# Editing a nanobody against a Pseudomonas chemotaxis protein

The nanobody covers a mostly helical surface of a chemotaxis protein from the Pseudomonas syringae group, where hydrophobic side chains lie among polar and acidic ones. All structures and changes in binding described here are computed, not measured.

Target: MEVNLSSEGKAAASSSSRDADIEQSGLPASVQKILKGIRELQRKIEETMDQLQKVLNDQSLDPEERRTKAAALQTVLSTLQAQVSNSTADLSSLMNSLKSSDSDKTKAGMLVLAKM

Starting binder: EVQLVESGGGLVQPGGSLRLSCAASGRLILLYLMAWYRQAPGKGRELVAGINLFGYTDYADSVKGRFTISRDNAKNTLYLQMNSLRPEDTAVYYCAASNTRSAHSLSIKPSEFDYWGQGTLVTVSS

The two are predicted to dock like this:
Amino acid sequence: MEVNLSSEGKAAASSSSRDADIEQSGLPASVQKILKGIRELQRKIEETMDQLQKVLNDQSLDPEERRTKAAALQTVLSTLQAQVSNSTADLSSLMNSLKSSDSDKTKAGMLVLAKM
Amino acid sequence: EVQLVESGGGLVQPGGSLRLSCAASGRLILLYLMAWYRQAPGKGRELVAGINLFGYTDYADSVKGRFTISRDNAKNTLYLQMNSLRPEDTAVYYCAASNTRSAHSLSIKPSEFDYWGQGTLVTVSS
Repeated sequence: MEVNLSSEGKAAASSSSRDADIEQSGLPASVQKILKGIRELQRKIEETMDQLQKVLNDQSLDPEERRTKAAALQTVLSTLQAQVSNSTADLSSLMNSLKSSDSDKTKAGMLVLAKM
Repeated sequence: EVQLVESGGGLVQPGGSLRLSCAASGRLILLYLMAWYRQAPGKGRELVAGINLFGYTDYADSVKGRFTISRDNAKNTLYLQMNSLRPEDTAVYYCAASNTRSAHSLSIKPSEFDYWGQGTLVTVSS
């Protein structure tokens, strides 16, 4: 099975595996799209936080350069956090407009929290 | 190391409001799961509110709709706005921080928080 994966197929399979729980949720495609967007934002936040921690711990940086780099990364994090908030609100609005069941709303909420 | 110092506690009448502050130094609070806990006399510490790395917030059922957790990353300060205060809200309030990134705020035990402030007393009484 895995022996026949091309690089294109391997990339597609990797992407599908990462979001398999969303894709197998039974939620509408429009809801799945927002959920995947939220997860991408969460991943970017984690990556940016790792970069910020590395900058703050880098004893070889000039103190002013360290401060400047850290401030820039802090701004990026705050922006990404705002984008998560906006996307979460969009999710709620979409599901309300779709008349989604309480069960589906709970499932979407758990999918957001499960990858925190 | 992060150091946490709470302030803003005091005596307030039922129905009143207070805003607690938790000033942090040493490390940026946006890198942590942050929470407010409280401890009433003779009771254990209970979670009041939490805010995580992604900006998601959660609240104990007893305070939802009345309390709001927030943070100001520029001032490196965590806040708890407490409205419609009741006598049962009387407690010492603690600011706490955890290195963990994967947490459901209401499922996090106090033992999973690495840093704690000294506490600030809130008394709600006539």

Numbering is sequential along each chain, without an antibody scheme. Each trial edits the baseline, the best design so far.

## Trial 1: L31F/R101K

Binder L31 in CDR1 touches target M49 and Q53, while R101 in CDR3 touches target M49 and pairs with D50. What do phenylalanine and lysine do here?

Prediction: The variant badly underperforms in silico, so the starting design stays. No reliable pose emerges to explain why.

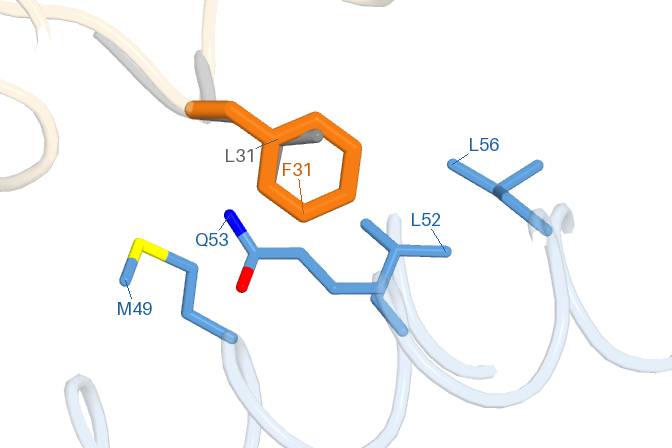
L31F, overlaid on the earlier pose near target M49 and Q53, with the old side chain gray, the new orange and target residues blue. Throughout, dashed lines are the polar contacts of just the one model drawn; a bond that most other predictions lack is treated as absent in the text.

## Trial 2: L31F/F54Y

Binder F54 in CDR2 rests against target Q42, I45, E46 and M116. What if it gains a hydroxyl, alongside L31F?

Prediction: The predicted effect is positive, and both edits are kept. Y54 adds hydrogen bonds to target E46 and the K115 backbone, while F31 extends to target L52 and L56. Either gain may contribute.

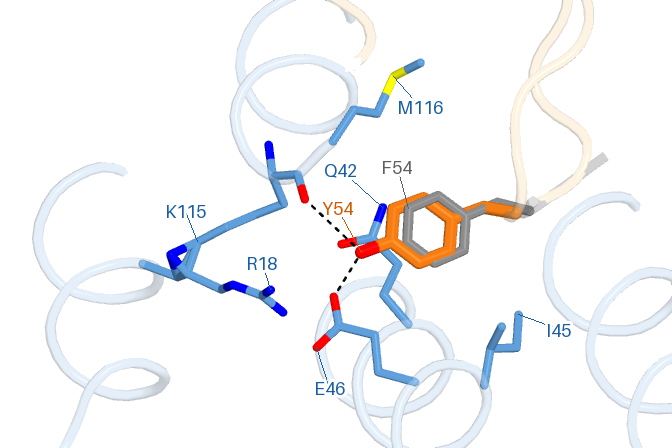
F54Y beside target Q42, I45, E46 and K115.

## Trial 3: G55N/Y56L

In CDR2, G55 has no lasting contact, while Y56 hydrogen-bonds to target Q42 and touches V84, V112 and M116. How do asparagine and leucine compare?

Prediction: They are far superior by the score and enter the baseline. N55 hydrogen-bonds to target S85 and the Q81 backbone, plausibly anchoring the loop. Binder L56 lies against target V112 and L113.

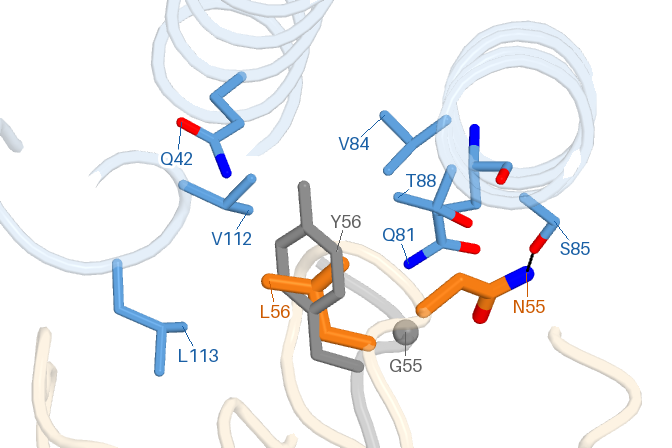
G55N/Y56L near target Q81, S85, V112 and L113.

## Trial 4: L28N/Y54L

Binder L28 in CDR1 touches target L56, and Y54 supplies both packing and a hydrogen bond to target E46. What follows from making the first polar and the second aliphatic?

Prediction: A strongly negative predicted effect leaves the baseline unchanged. Without a dependable pose, blaming the lost ring is only a guess.

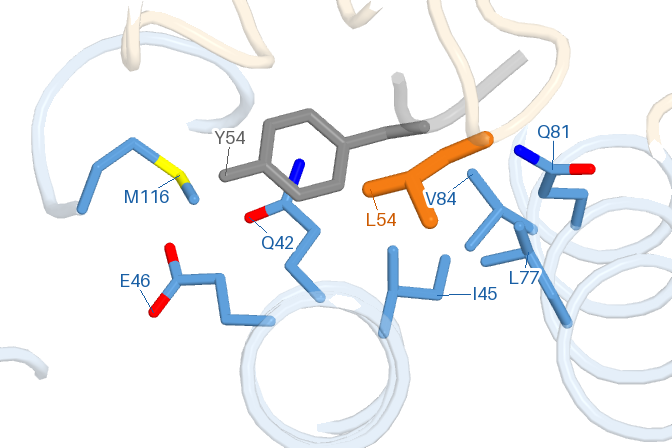
Y54L, overlaid on the earlier pose near target Q42, I45 and E46.

## Trial 5: N55G/S105G

Binder N55 bonds to target Q81 and S85, whereas S105 in CDR3 has no steady partner. What if both become glycine?

Prediction: The pair underperforms in silico and is dropped. G55 only grazes target Q81, and G105 stays uninvolved. Lost hydrogen bonds are the likely cause, though looser loops may contribute.

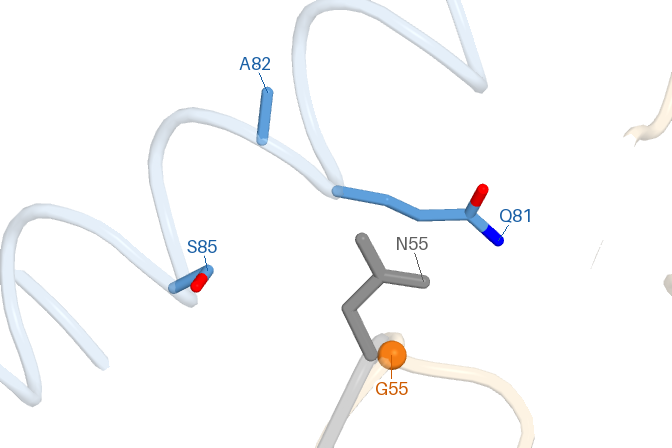
N55G beside target Q81, A82 and S85.

## Trial 6: L28T/Y54N

Binder L28 meets target L56, and Y54 covers target Q42, I45, E46 and M116. How do smaller polar residues fare?

Prediction: By the score they are far inferior, and the baseline holds. The pose moves, T28 disengages, and N54 retains only target Q42, suggesting that too much packing is lost.

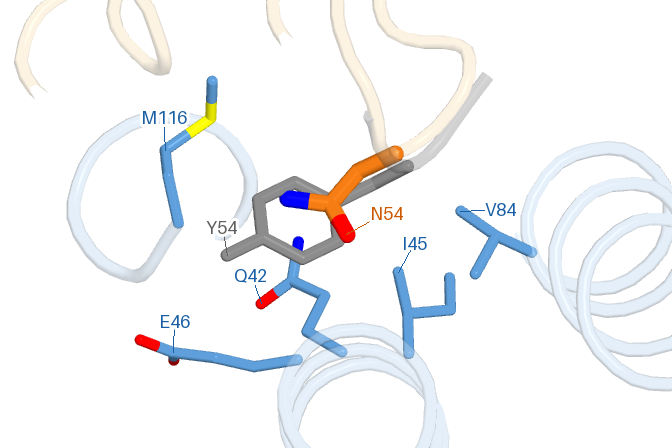
Y54N near target Q42, I45 and E46.

## Trial 7: Y32H/L53M

Binder Y32 (CDR1) and L53 (CDR2) both touch target M49. L53 also meets target I45 and bonds through its backbone to Q81. What do histidine and methionine change?

Prediction: The predicted effect is negative, so neither stays. M53 additionally reaches target E46, but H32 loses contact, binder N55 loses its hydrogen bonds, and binder L56 leaves target V112. CDR2 probably sits less well.

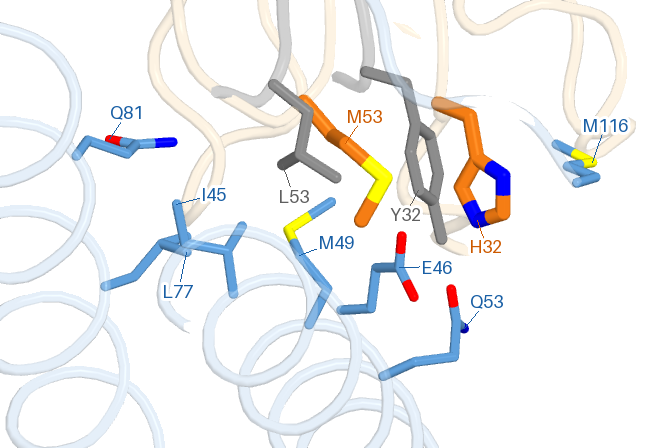
Y32H/L53M around target I45, E46, M49 and Q81.

## Trial 8: L30T/S105A

Binder L30 in CDR1 touches target M49, L52, Q53 and L56, while binder S105 lacks a stable contact. What happens with threonine and alanine?

Prediction: This variant outperforms the baseline in silico and replaces it. T30 meets target M49 and L77, and A105 remains unengaged. Binder L28 gains target L52 and Q74, and R101 gains target M49. The smaller threonine may let CDR1 settle, but neither edit is tested alone.

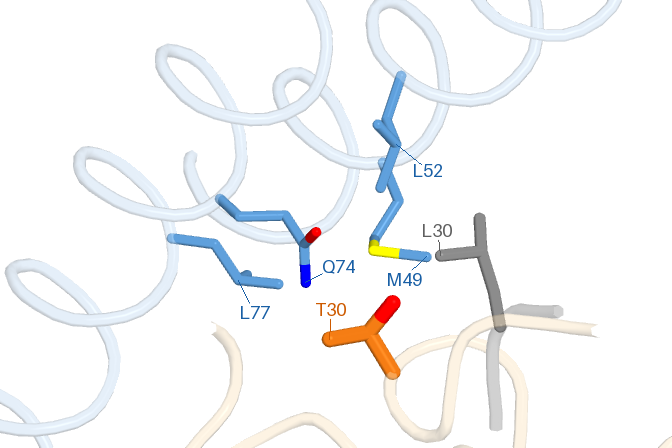
L30T near target M49 and L77, with the old binder overlaid on the new pose.

## Trial 9: L56I/S102K

Binder L56 touches target V112, and S102 in CDR3 hydrogen-bonds to target E46. What comes of shifting a branch and adding a charge?

Prediction: The score is about level, and the baseline stays. I56 keeps the same contact. K102 touches target M116 and forms a salt bridge with E46 as binder R101 loses its own, apparently an even trade.

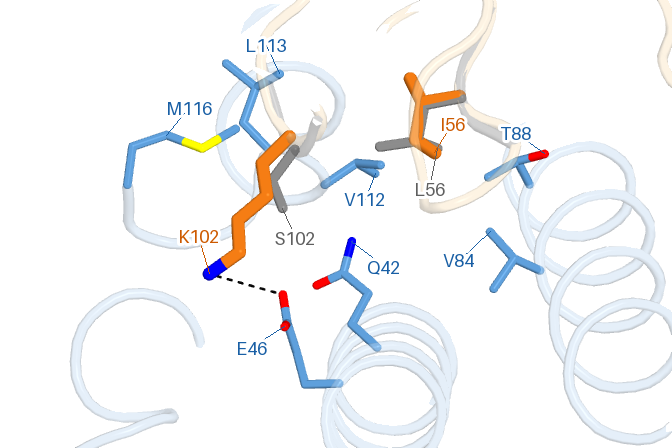
L56I/S102K near target E46, V112 and M116.

## Trial 10: N55M/R101F

Binder N55 bonds to target Q81 and S85, while R101 now pairs with target E46 and touches M49. How do hydrophobic replacements perform?

Prediction: They underperform severely in silico and are discarded. No trustworthy pose results, though neither side chain could reproduce those polar bonds.

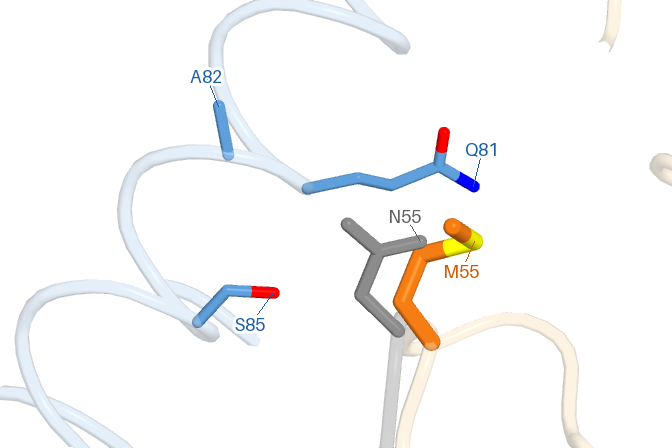
N55M beside target Q81, A82 and S85.

## Trial 11: Y54W/L56F

Binder Y54 contacts target Q42, I45 and E46, and binder L56 contacts target V112. What does extra aromatic bulk do?

Prediction: Its predicted effect is strongly negative, so the baseline remains. W54 bonds to the target Q42 backbone and F56 packs more widely, but binder positions 54, 101 and 102 all lose their bonds to target E46. Added packing apparently cannot compensate.

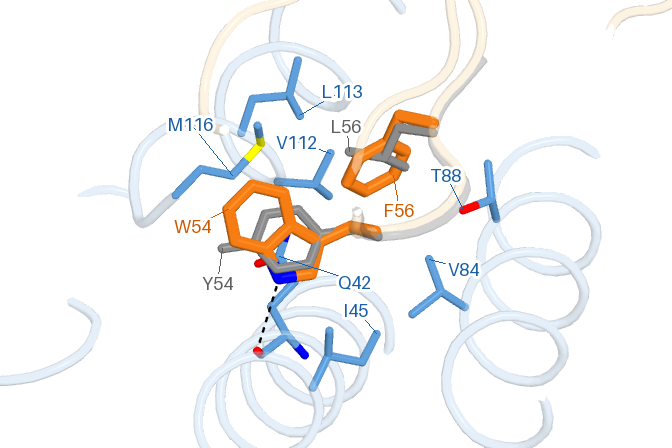
Y54W/L56F among target Q42, V84, V112 and M116.

## Trial 12: S102K/E112D

In CDR3, S102 bonds to target E46, and E112 has no persistent contact. What if lysine comes with a shorter acid?

Prediction: The predicted effect is roughly neutral, and neither is adopted. K102 again engages target E46 and M116, perhaps offset by binder R101 leaving target M49. D112 gains no partner.

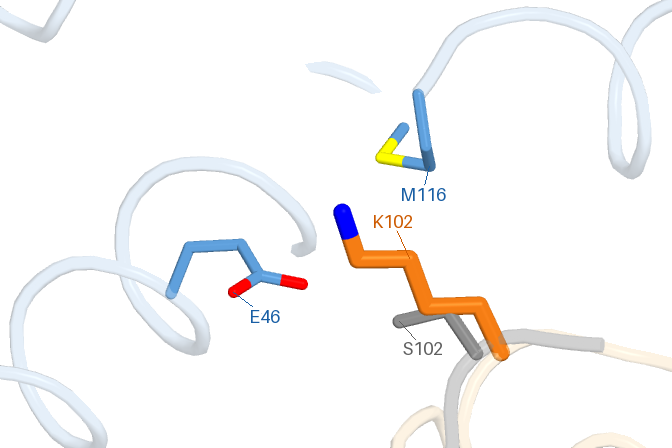
S102K beside target E46 and M116.

## Trial 13: L28F/S102K

Binder L28 lies against target L52 and Q74, and S102 bonds to target E46. How does phenylalanine fare alongside the lysine?

Prediction: The pair is inferior by the score and is set aside. F28 moves to target L56, and K102 disengages. Despite gains elsewhere, binder F31 loses target M49, L52 and Q53, suggesting that the new ring displaces CDR1.

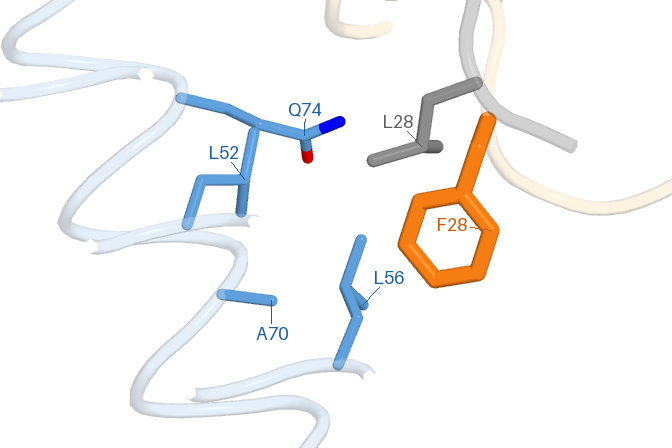
L28F near target L52, L56 and Q74.

## Trial 14: R27L/Y54V

Binder R27 in CDR1 just brushes target Q53, while Y54 sits against target Q42, I45 and E46. What if both become aliphatic?

Prediction: In silico, the variant greatly underperforms the baseline, which stands. Its pose is uncertain, but valine lacks tyrosine's reach and hydroxyl, a plausible cost.

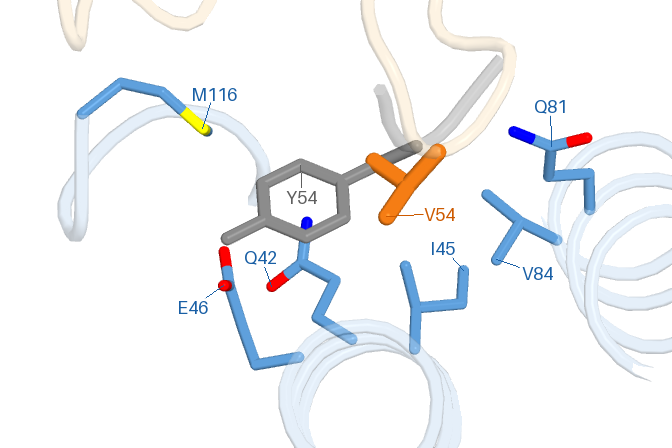
Y54V, overlaid on the earlier pose near target Q42, I45 and E46.

## Trial 15: Y54V/R101W

Binder Y54 and R101 both bond to target E46. What do valine and tryptophan bring?

Prediction: Far inferior by the score, they are not retained. No pose is credible, so the loss of both partners for target E46 is only a possible explanation.

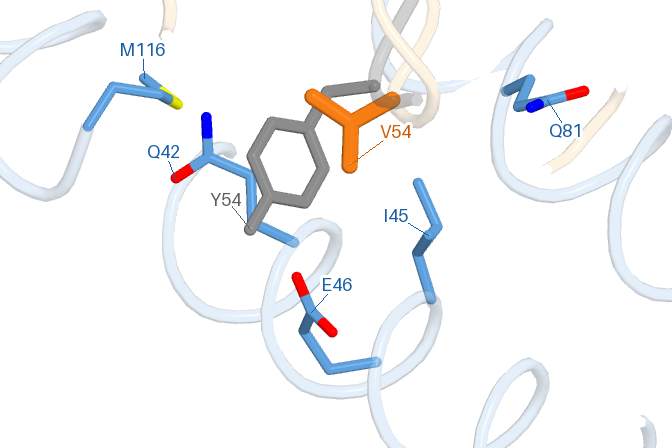
Y54V, placed on the earlier pose beside target I45, E46 and M116.

## The final design

The best design comes from trial 8 and carries L30T/L31F/F54Y/G55N/Y56L/S105A. It far outperforms the start in silico, with a confidently predicted interface.

Final binder: EVQLVESGGGLVQPGGSLRLSCAASGRLITFYLMAWYRQAPGKGRELVAGINLYNLTDYADSVKGRFTISRDNAKNTLYLQMNSLRPEDTAVYYCAASNTRSAHALSIKPSEFDYWGQGTLVTVSS

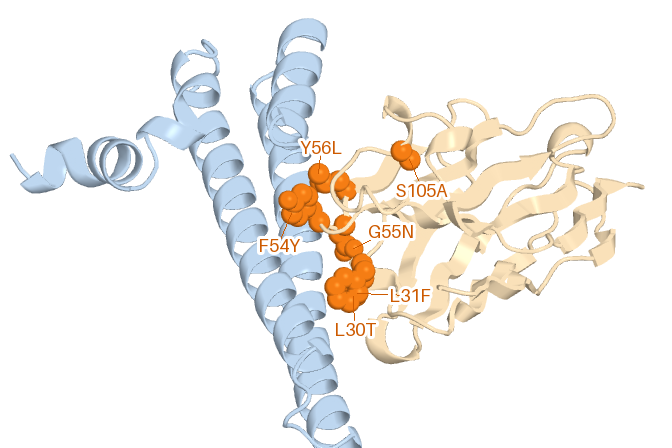
The final complex, with the target pale blue, the binder pale orange and changed side chains as orange spheres.

## What this target wants

The predictions favor a CDR1 that fits the hydrophobic patch around target M49 and L52, with leucine at 28, compact threonine at 30 and phenylalanine at 31. In CDR2, they favor leucines at 53 and 56 for packing, and asparagine at 55 to bond with target Q81 and S85. Framework N73 adds hydrogen bonds nearby. Target E46 is best served by polar or positive partners, here binder Y54, R101 and S102.

The predictions argue against replacing binder Y54 or R101, removing the amide at 55, or changing L28, although each warning rests on paired edits. Extra contacts appear to help little when they displace existing bonds.